The target is an HMA domain-containing protein from Echinicola.

Target sequence: MILVFRTSIGDESEVEKIAPALDHLIGNTGSWNVDLEDCDNILRVVTDQVNVNEIALALISKGYFCEELED

Starting nanobody, numbered sequentially along its chain: QVQLQESGGGLVQAGGSLRLSCAASGRTISDARMGWFRQAPGTEREFVAAIFRRGGTIYYADSVKGRFTISIDKAKNTVYLQMNSLKPEDTAVYYCAAAFRARGRGLVLYWGQGTQVTVSS

Every structure and outcome here comes from computational prediction rather than measurement.

## Design 1: R33L

Carrying R33L, the binder is predicted to bind better than the starting design. In CDR1, the arginine lies against target F65 and forms a salt bridge with target E67; leucine keeps only the F65 contact. Apparently, this position needs no charge. We adopt this design as our reference, the best so far, and build on it.

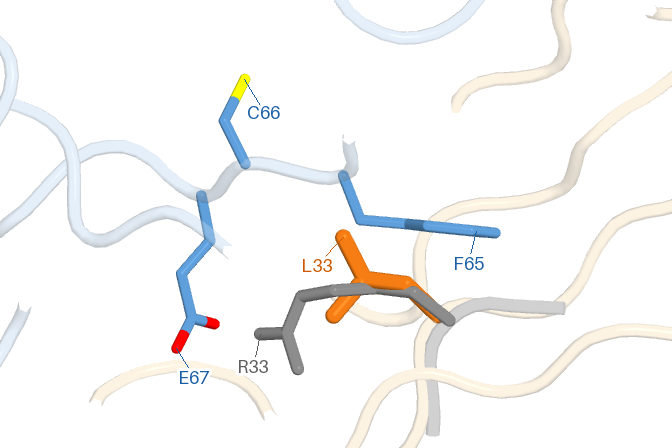
R33L beside target F65, C66 and E67, with the old side chain gray, the new one orange and target residues blue. These views use one predicted model apiece and draw its polar contacts as dashes; the text goes by what most predictions agree on, which may be fewer bonds.

## Design 2: Y59W

Following Y59W, predicted binding is reduced. The CDR2 tyrosine rests on target helix residues N53, A56 and L57 and hydrogen-bonds to N53. Tryptophan still covers A56 and L57 but loses N53 altogether, suggesting that the tyrosine hydroxyl matters. We keep Y59.

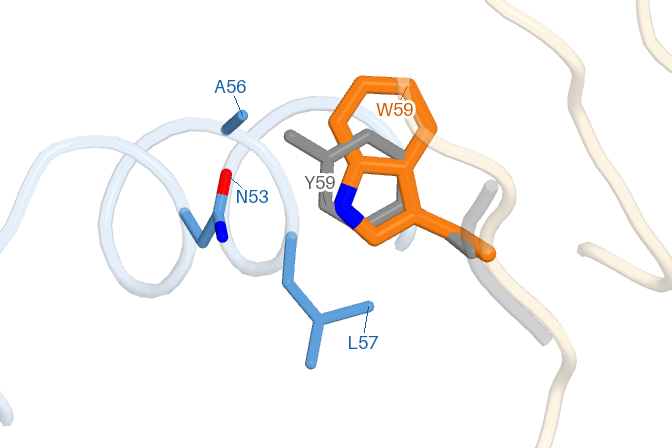
Y59W beside target N53, A56 and L57.

## Design 3: R53S

Once R53S is in place, binding is expected to stay level with the reference. This CDR2 arginine forms a salt bridge with target E67, whereas serine finds no lasting partner. That bridge seems dispensable, but nothing is gained, so R53 stays.

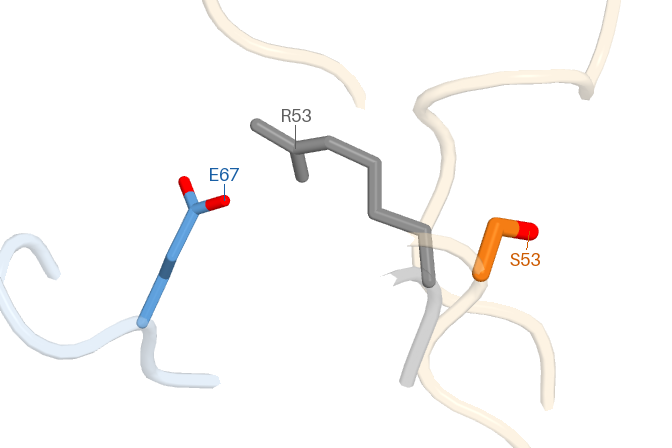
R53S with target E67.

## Design 4: M34F+Y59N+G104I

All told, M34F+Y59N+G104I is predicted to bind more weakly, and we set it aside. Binder positions 34 and 104 only graze the target, before and after, while asparagine at 59 gives up the tyrosine's hold on the helix. CDR3 also loses its backbone hydrogen bonds to target C39, though contacts appear with target R6, I42 and E70. Losing Y59 is a plausible cause, but it isn't isolated here.

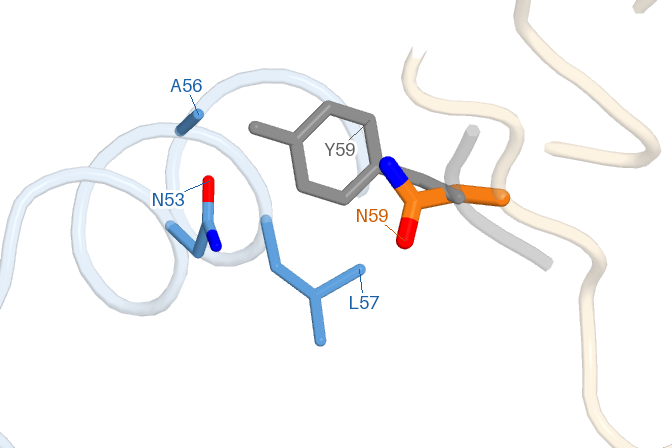
Y59N with target N53, A56 and L57.

## Design 5: L33Y+T57I+R101Y

So here's the deal with L33Y+T57I+R101Y: predicted binding is about the same. Binder Y33 retains target F65 and adds a hydrogen bond to E67, while position 57 still just brushes target N53. In CDR3, Y101 stays against target R6, trading the salt bridge with E67 for a hydrogen bond to D40. Meanwhile, backbone bonds from binder R105 to target C39 and binder L107 to target T7 disappear. Gains and losses may cancel, and the reference stands.

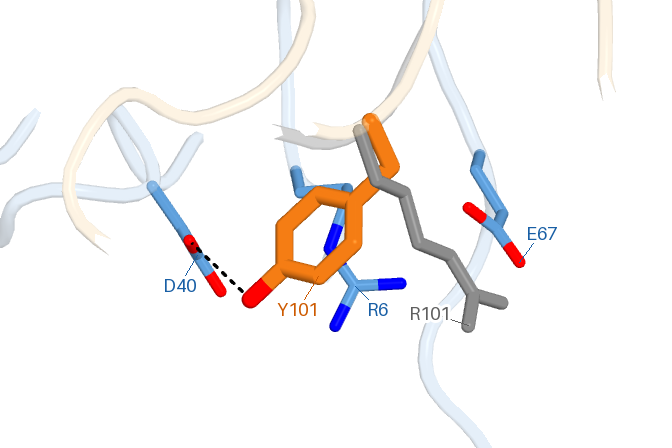
R101Y among target R6, D40 and E67.

## Design 6: L33W+G106N+L107I

Carrying L33W+G106N+L107I, the binder is predicted to bind far worse, so none of these is kept. In the reference, binder L33 meets target F65, and binder G106 bonds to the backbone of target C39. Binder L107 nestles among target R6, T7, S8, F65 and C66. The variant cannot be placed reliably, so we can't tell which substitution does the damage.

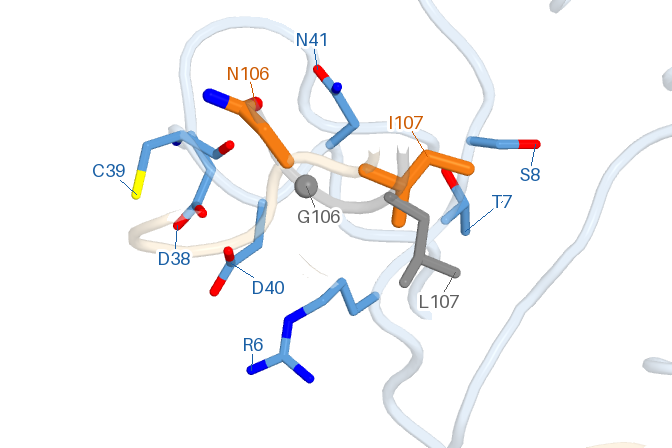
L107I+G106N laid onto the earlier design's pose, near target R6, T7, S8 and C39.

## Design 7: L33Q

Following L33Q, predicted binding is essentially unaltered. Glutamine lies against target F65 as leucine does, and adds a hydrogen bond to the backbone of target C66. Perhaps that bond just repays the cost of taking an amide out of water. We stay with L33.

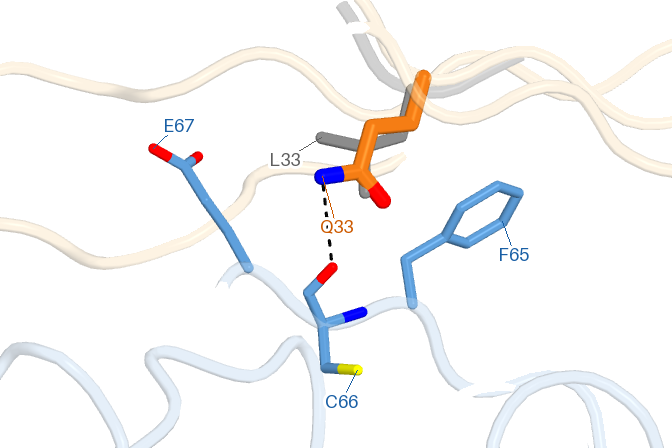
L33Q beside target F65, C66 and E67.

## Design 8: L109G

Once L109G is introduced, binding is expected to decrease. This CDR3 leucine presses against target F65, and glycine has no side chain to take its place. Framework residue F37 of the binder loses F65 too, suggesting that the enclosure around the ring loosens. The reference is unchanged.

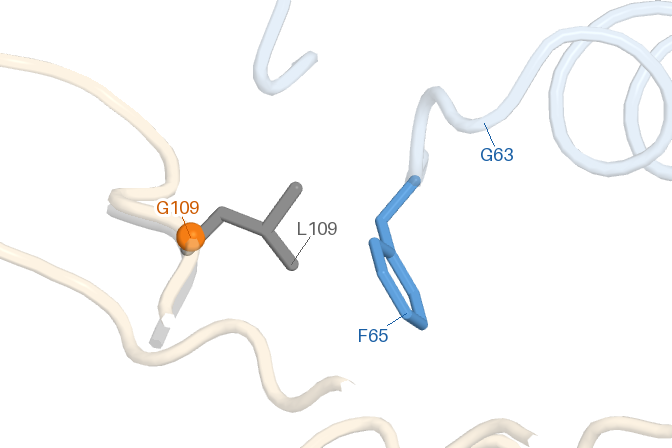
L109G with target G63 and F65.

## Design 9: F52Y+R105L+G106S

Taken together, F52Y+R105L+G106S is predicted to strengthen binding. In CDR2, Y52 keeps target F65 but lets go of C66. The larger rearrangement is in CDR3, where positions 105 and 106 give up their backbone bonds to target C39. Binder L105 now uses its backbone to bond with target D40 and N41, and settles against D40, I42 and L69. Binder S106 leans on target N41.

Leucine suits the nonpolar I42 and L69, which may explain the gain, although we can't credit any single substitution. All three enter the new reference.

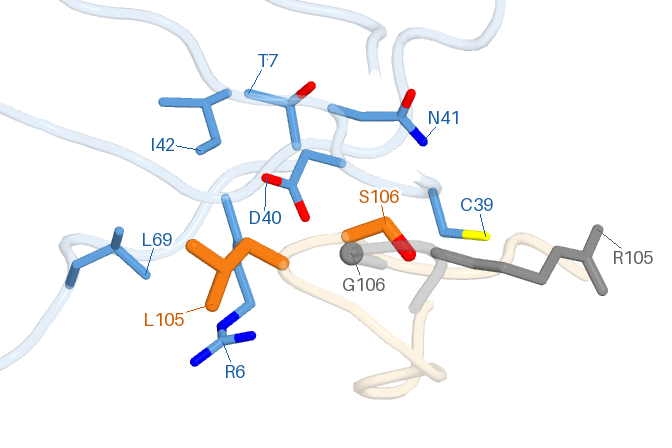
R105L+G106S with the old binder laid onto the new pose, near target C39, D40, N41, I42 and L69.

## Design 10: R101F

Here's the deal with R101F: predicted binding is far worse. Binder R101 sits close to target R6, so removing its charge might look helpful, but it also forms a salt bridge with target E67. Phenylalanine touches both and cannot form that bridge, and a new bond from binder Y52 to the target C66 backbone doesn't compensate.

Tyrosine, tolerated here alongside other substitutions in design 5, could hydrogen-bond to target D40. This position may therefore need a polar interaction. We keep R101.

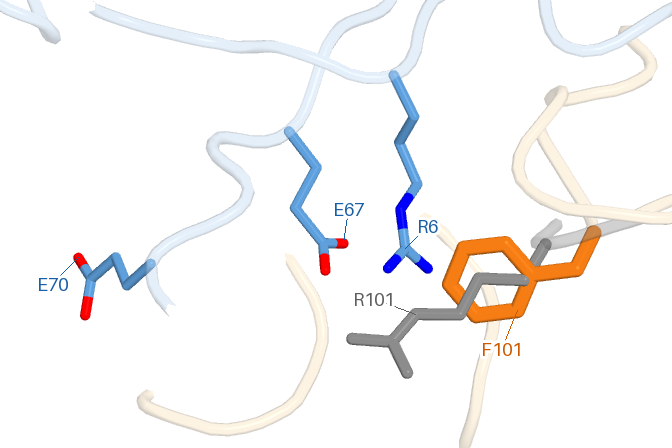
R101F among target R6, E67 and E70.

## Design 11: L33N+Y52F+L109D

With L33N+Y52F+L109D, the binder is predicted to bind far worse than the reference, which we retain. All three positions normally touch target F65, and the variant has no dependable binding geometry. Phenylalanine at 52 was tolerated earlier, so suspicion falls on the polar replacements, particularly a charged aspartate beside the target's nonpolar ring.

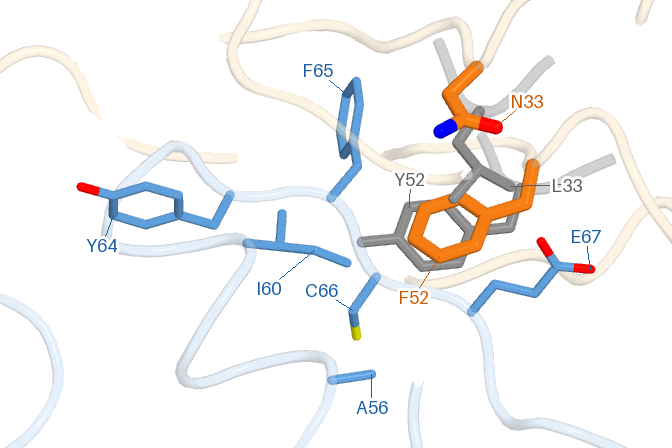
Y52F+L33N near target I60, F65, C66 and E67.

## Design 12: A97Y

Following A97Y, predicted binding is sharply reduced. At the base of CDR3, alanine's methyl group already reaches target F65. With tyrosine, the binder's placement becomes uncertain, probably because there is no room for another ring. A97 stays.

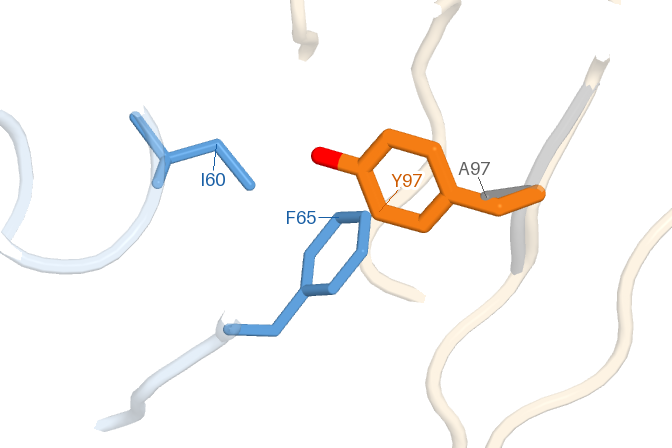
A97Y laid onto the earlier design's pose, with target I60 and F65.

## Design 13: Y52Q+L105H+L107Y

Once Y52Q+L105H+L107Y is in place, binding is expected to fall steeply. These substitutions remove an aromatic neighbor of target F65, put a polar ring where leucine met target I42 and L69, and enlarge the closely surrounded binder residue 107. Any of them could hurt, and there is no trustworthy complex to decide among them. None goes forward.

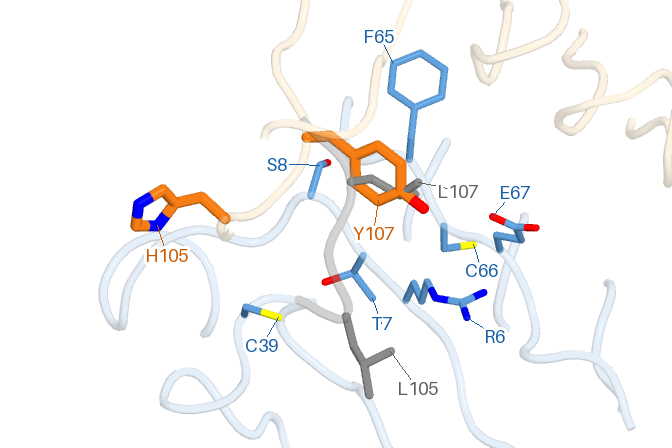
L107Y+L105H near target R6, T7, S8, C39 and F65.

## Design 14: G35N+Y52D+S106D

All told, G35N+Y52D+S106D is predicted to bind much more weakly and is dropped. In the reference, binder G35 skims target F65, binder Y52 rests on it, and binder S106 meets target N41. The new contacts are unresolved. Asparagine might crowd F65, or the aspartates might be repelled by acidic target residues such as D40 and E67.

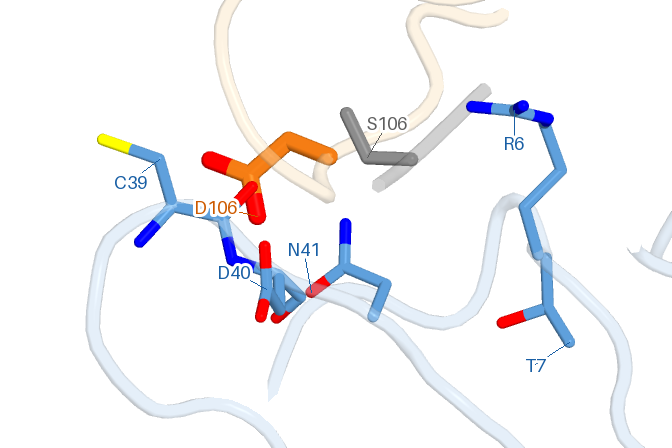
S106D laid onto the earlier design's pose, near target C39, D40 and N41.

## Design 15: L33I+G35L+A97V

So here's the story with L33I+G35L+A97V: it is predicted to bind far worse. All three positions border target F65, and the small residues at 35 and 97 both grow. No convincing arrangement emerges, but overcrowding would fit what we saw with A97Y. The reference stands.

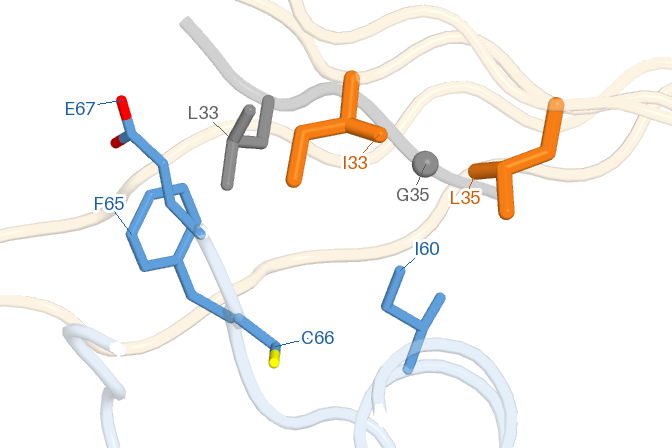
L33I+G35L with target I60, F65, C66 and E67.

## Design 16: L109V

Carrying L109V, the binder is predicted to bind better than the reference. Leucine touches target S8 and F65, whereas valine touches only F65, so the contacts alone don't explain the gain. Given the loss with glycine, a compact nonpolar side chain may simply fit best. V109 joins the reference.

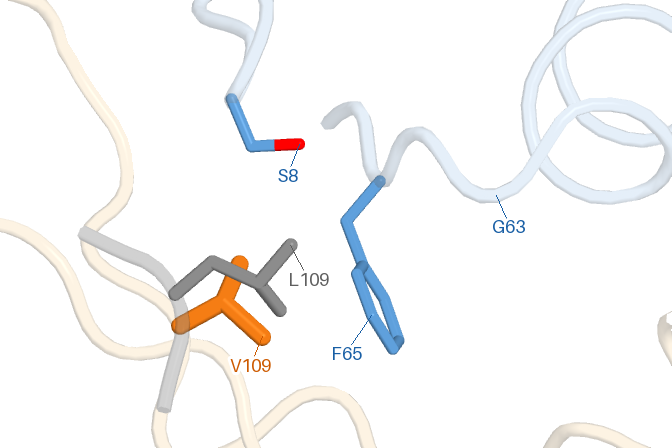
L109V with target S8, G63 and F65.

## Design 17: L105R+S106P+V109D

Following L105R+S106P+V109D, predicted binding is greatly reduced, and we keep the reference. We have no reliable view of the new contacts. Arginine at 105 was workable earlier, but proline could distort the loop where it meets target D40 and N41. Aspartate at 109 again brings charge to a position facing target F65.

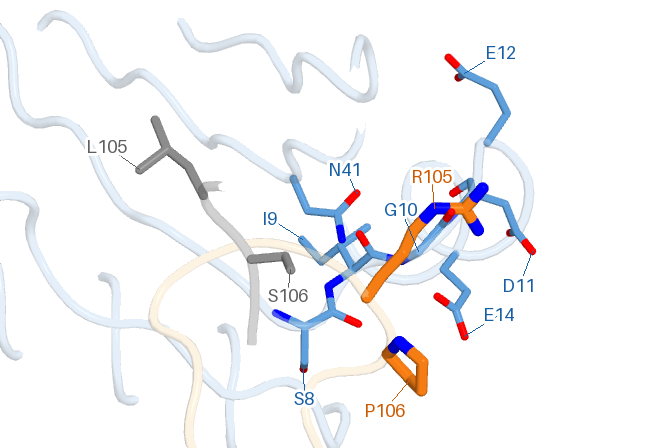
L105R+S106P laid onto the earlier design's pose, with target S8, D11, E12 and N41.

## Design 18: L33I

Once L33I is introduced alone, binding is expected to decrease. Isoleucine still touches target F65, but binder Y52 no longer does. Since leucine and glutamine both serve at 33, branching next to the backbone may be what disturbs the neighboring packing. We keep L33.

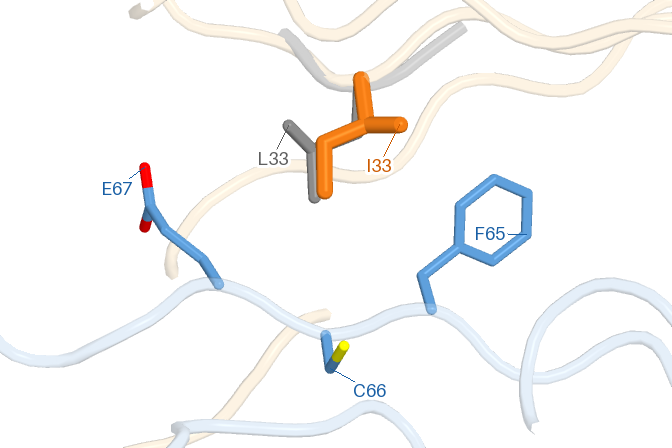
L33I beside target F65, C66 and E67.

## Design 19: L107F

On balance, L107F is predicted to bind more weakly. Phenylalanine retains leucine's neighbors and also reaches target E67, but the backbone hydrogen bond to target T7 disappears. So does the one between binder L105 and target N41, although binder S106 gains a bond to the target C39 backbone. The larger ring seems to shift the loop out of alignment, and L107 stays.

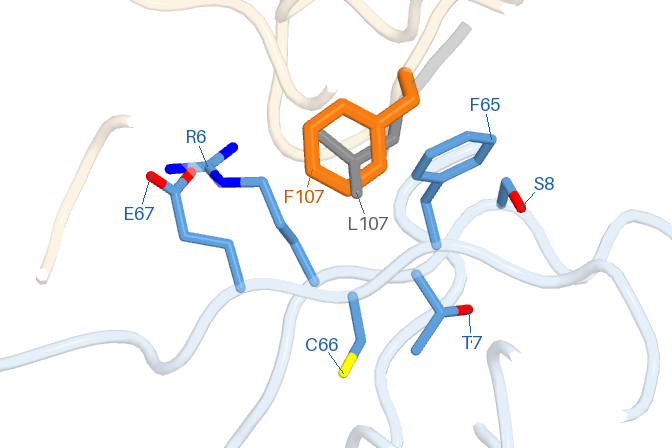
L107F among target R6, T7, S8, F65, C66 and E67.

The best design overall is design 16, which carries R33L+F52Y+R105L+G106S+L109V. It has a confidently modelled interface and is predicted to bind far better than the starting nanobody.

Final sequence: QVQLQESGGGLVQAGGSLRLSCAASGRTISDALMGWFRQAPGTEREFVAAIYRRGGTIYYADSVKGRFTISIDKAKNTVYLQMNSLKPEDTAVYYCAAAFRARGLSLVVYWGQGTQVTVSS

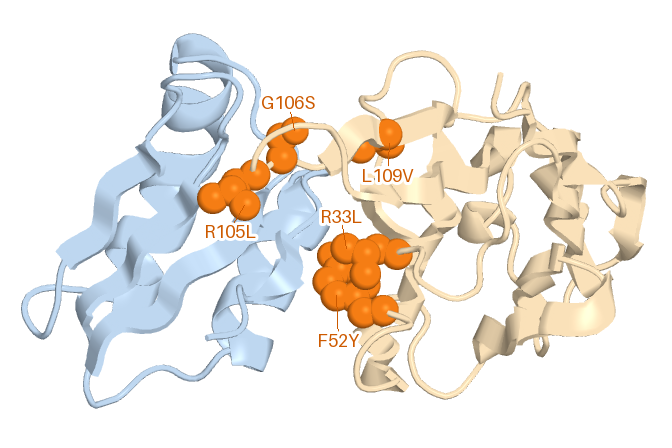
The final complex, with the target pale blue, the binder pale orange and side chains that differ from the start as orange spheres.

So what does this target want from a binder? Above all, the predictions favor a snug, uncharged enclosure around target F65. On the binder, that means leucine or glutamine at 33, aromatic rings at 37 and 52, small residues at 35, 97 and 99, and valine at 109. Binder F37 and F47 also cover target I60, though their roles, like that of A99, rest on contacts alone.

Around that core, the predictions favor tyrosine at binder 59 for target N53, arginine at 101 for target E67, and leucine at 107, its backbone paired with target T7. Leucine at 105, facing target I42 and L69, is favored in company with binder Y52 and S106. Salt bridges from binder 33 and 53 appear optional.

The predictions argue against isoleucine at 33, tryptophan at 59, bulk at 97, phenylalanine at 101 or 107, and glycine at 109. Less directly, since the evidence comes from combined substitutions, they also discourage larger residues at 35 and aspartate anywhere beside target F65.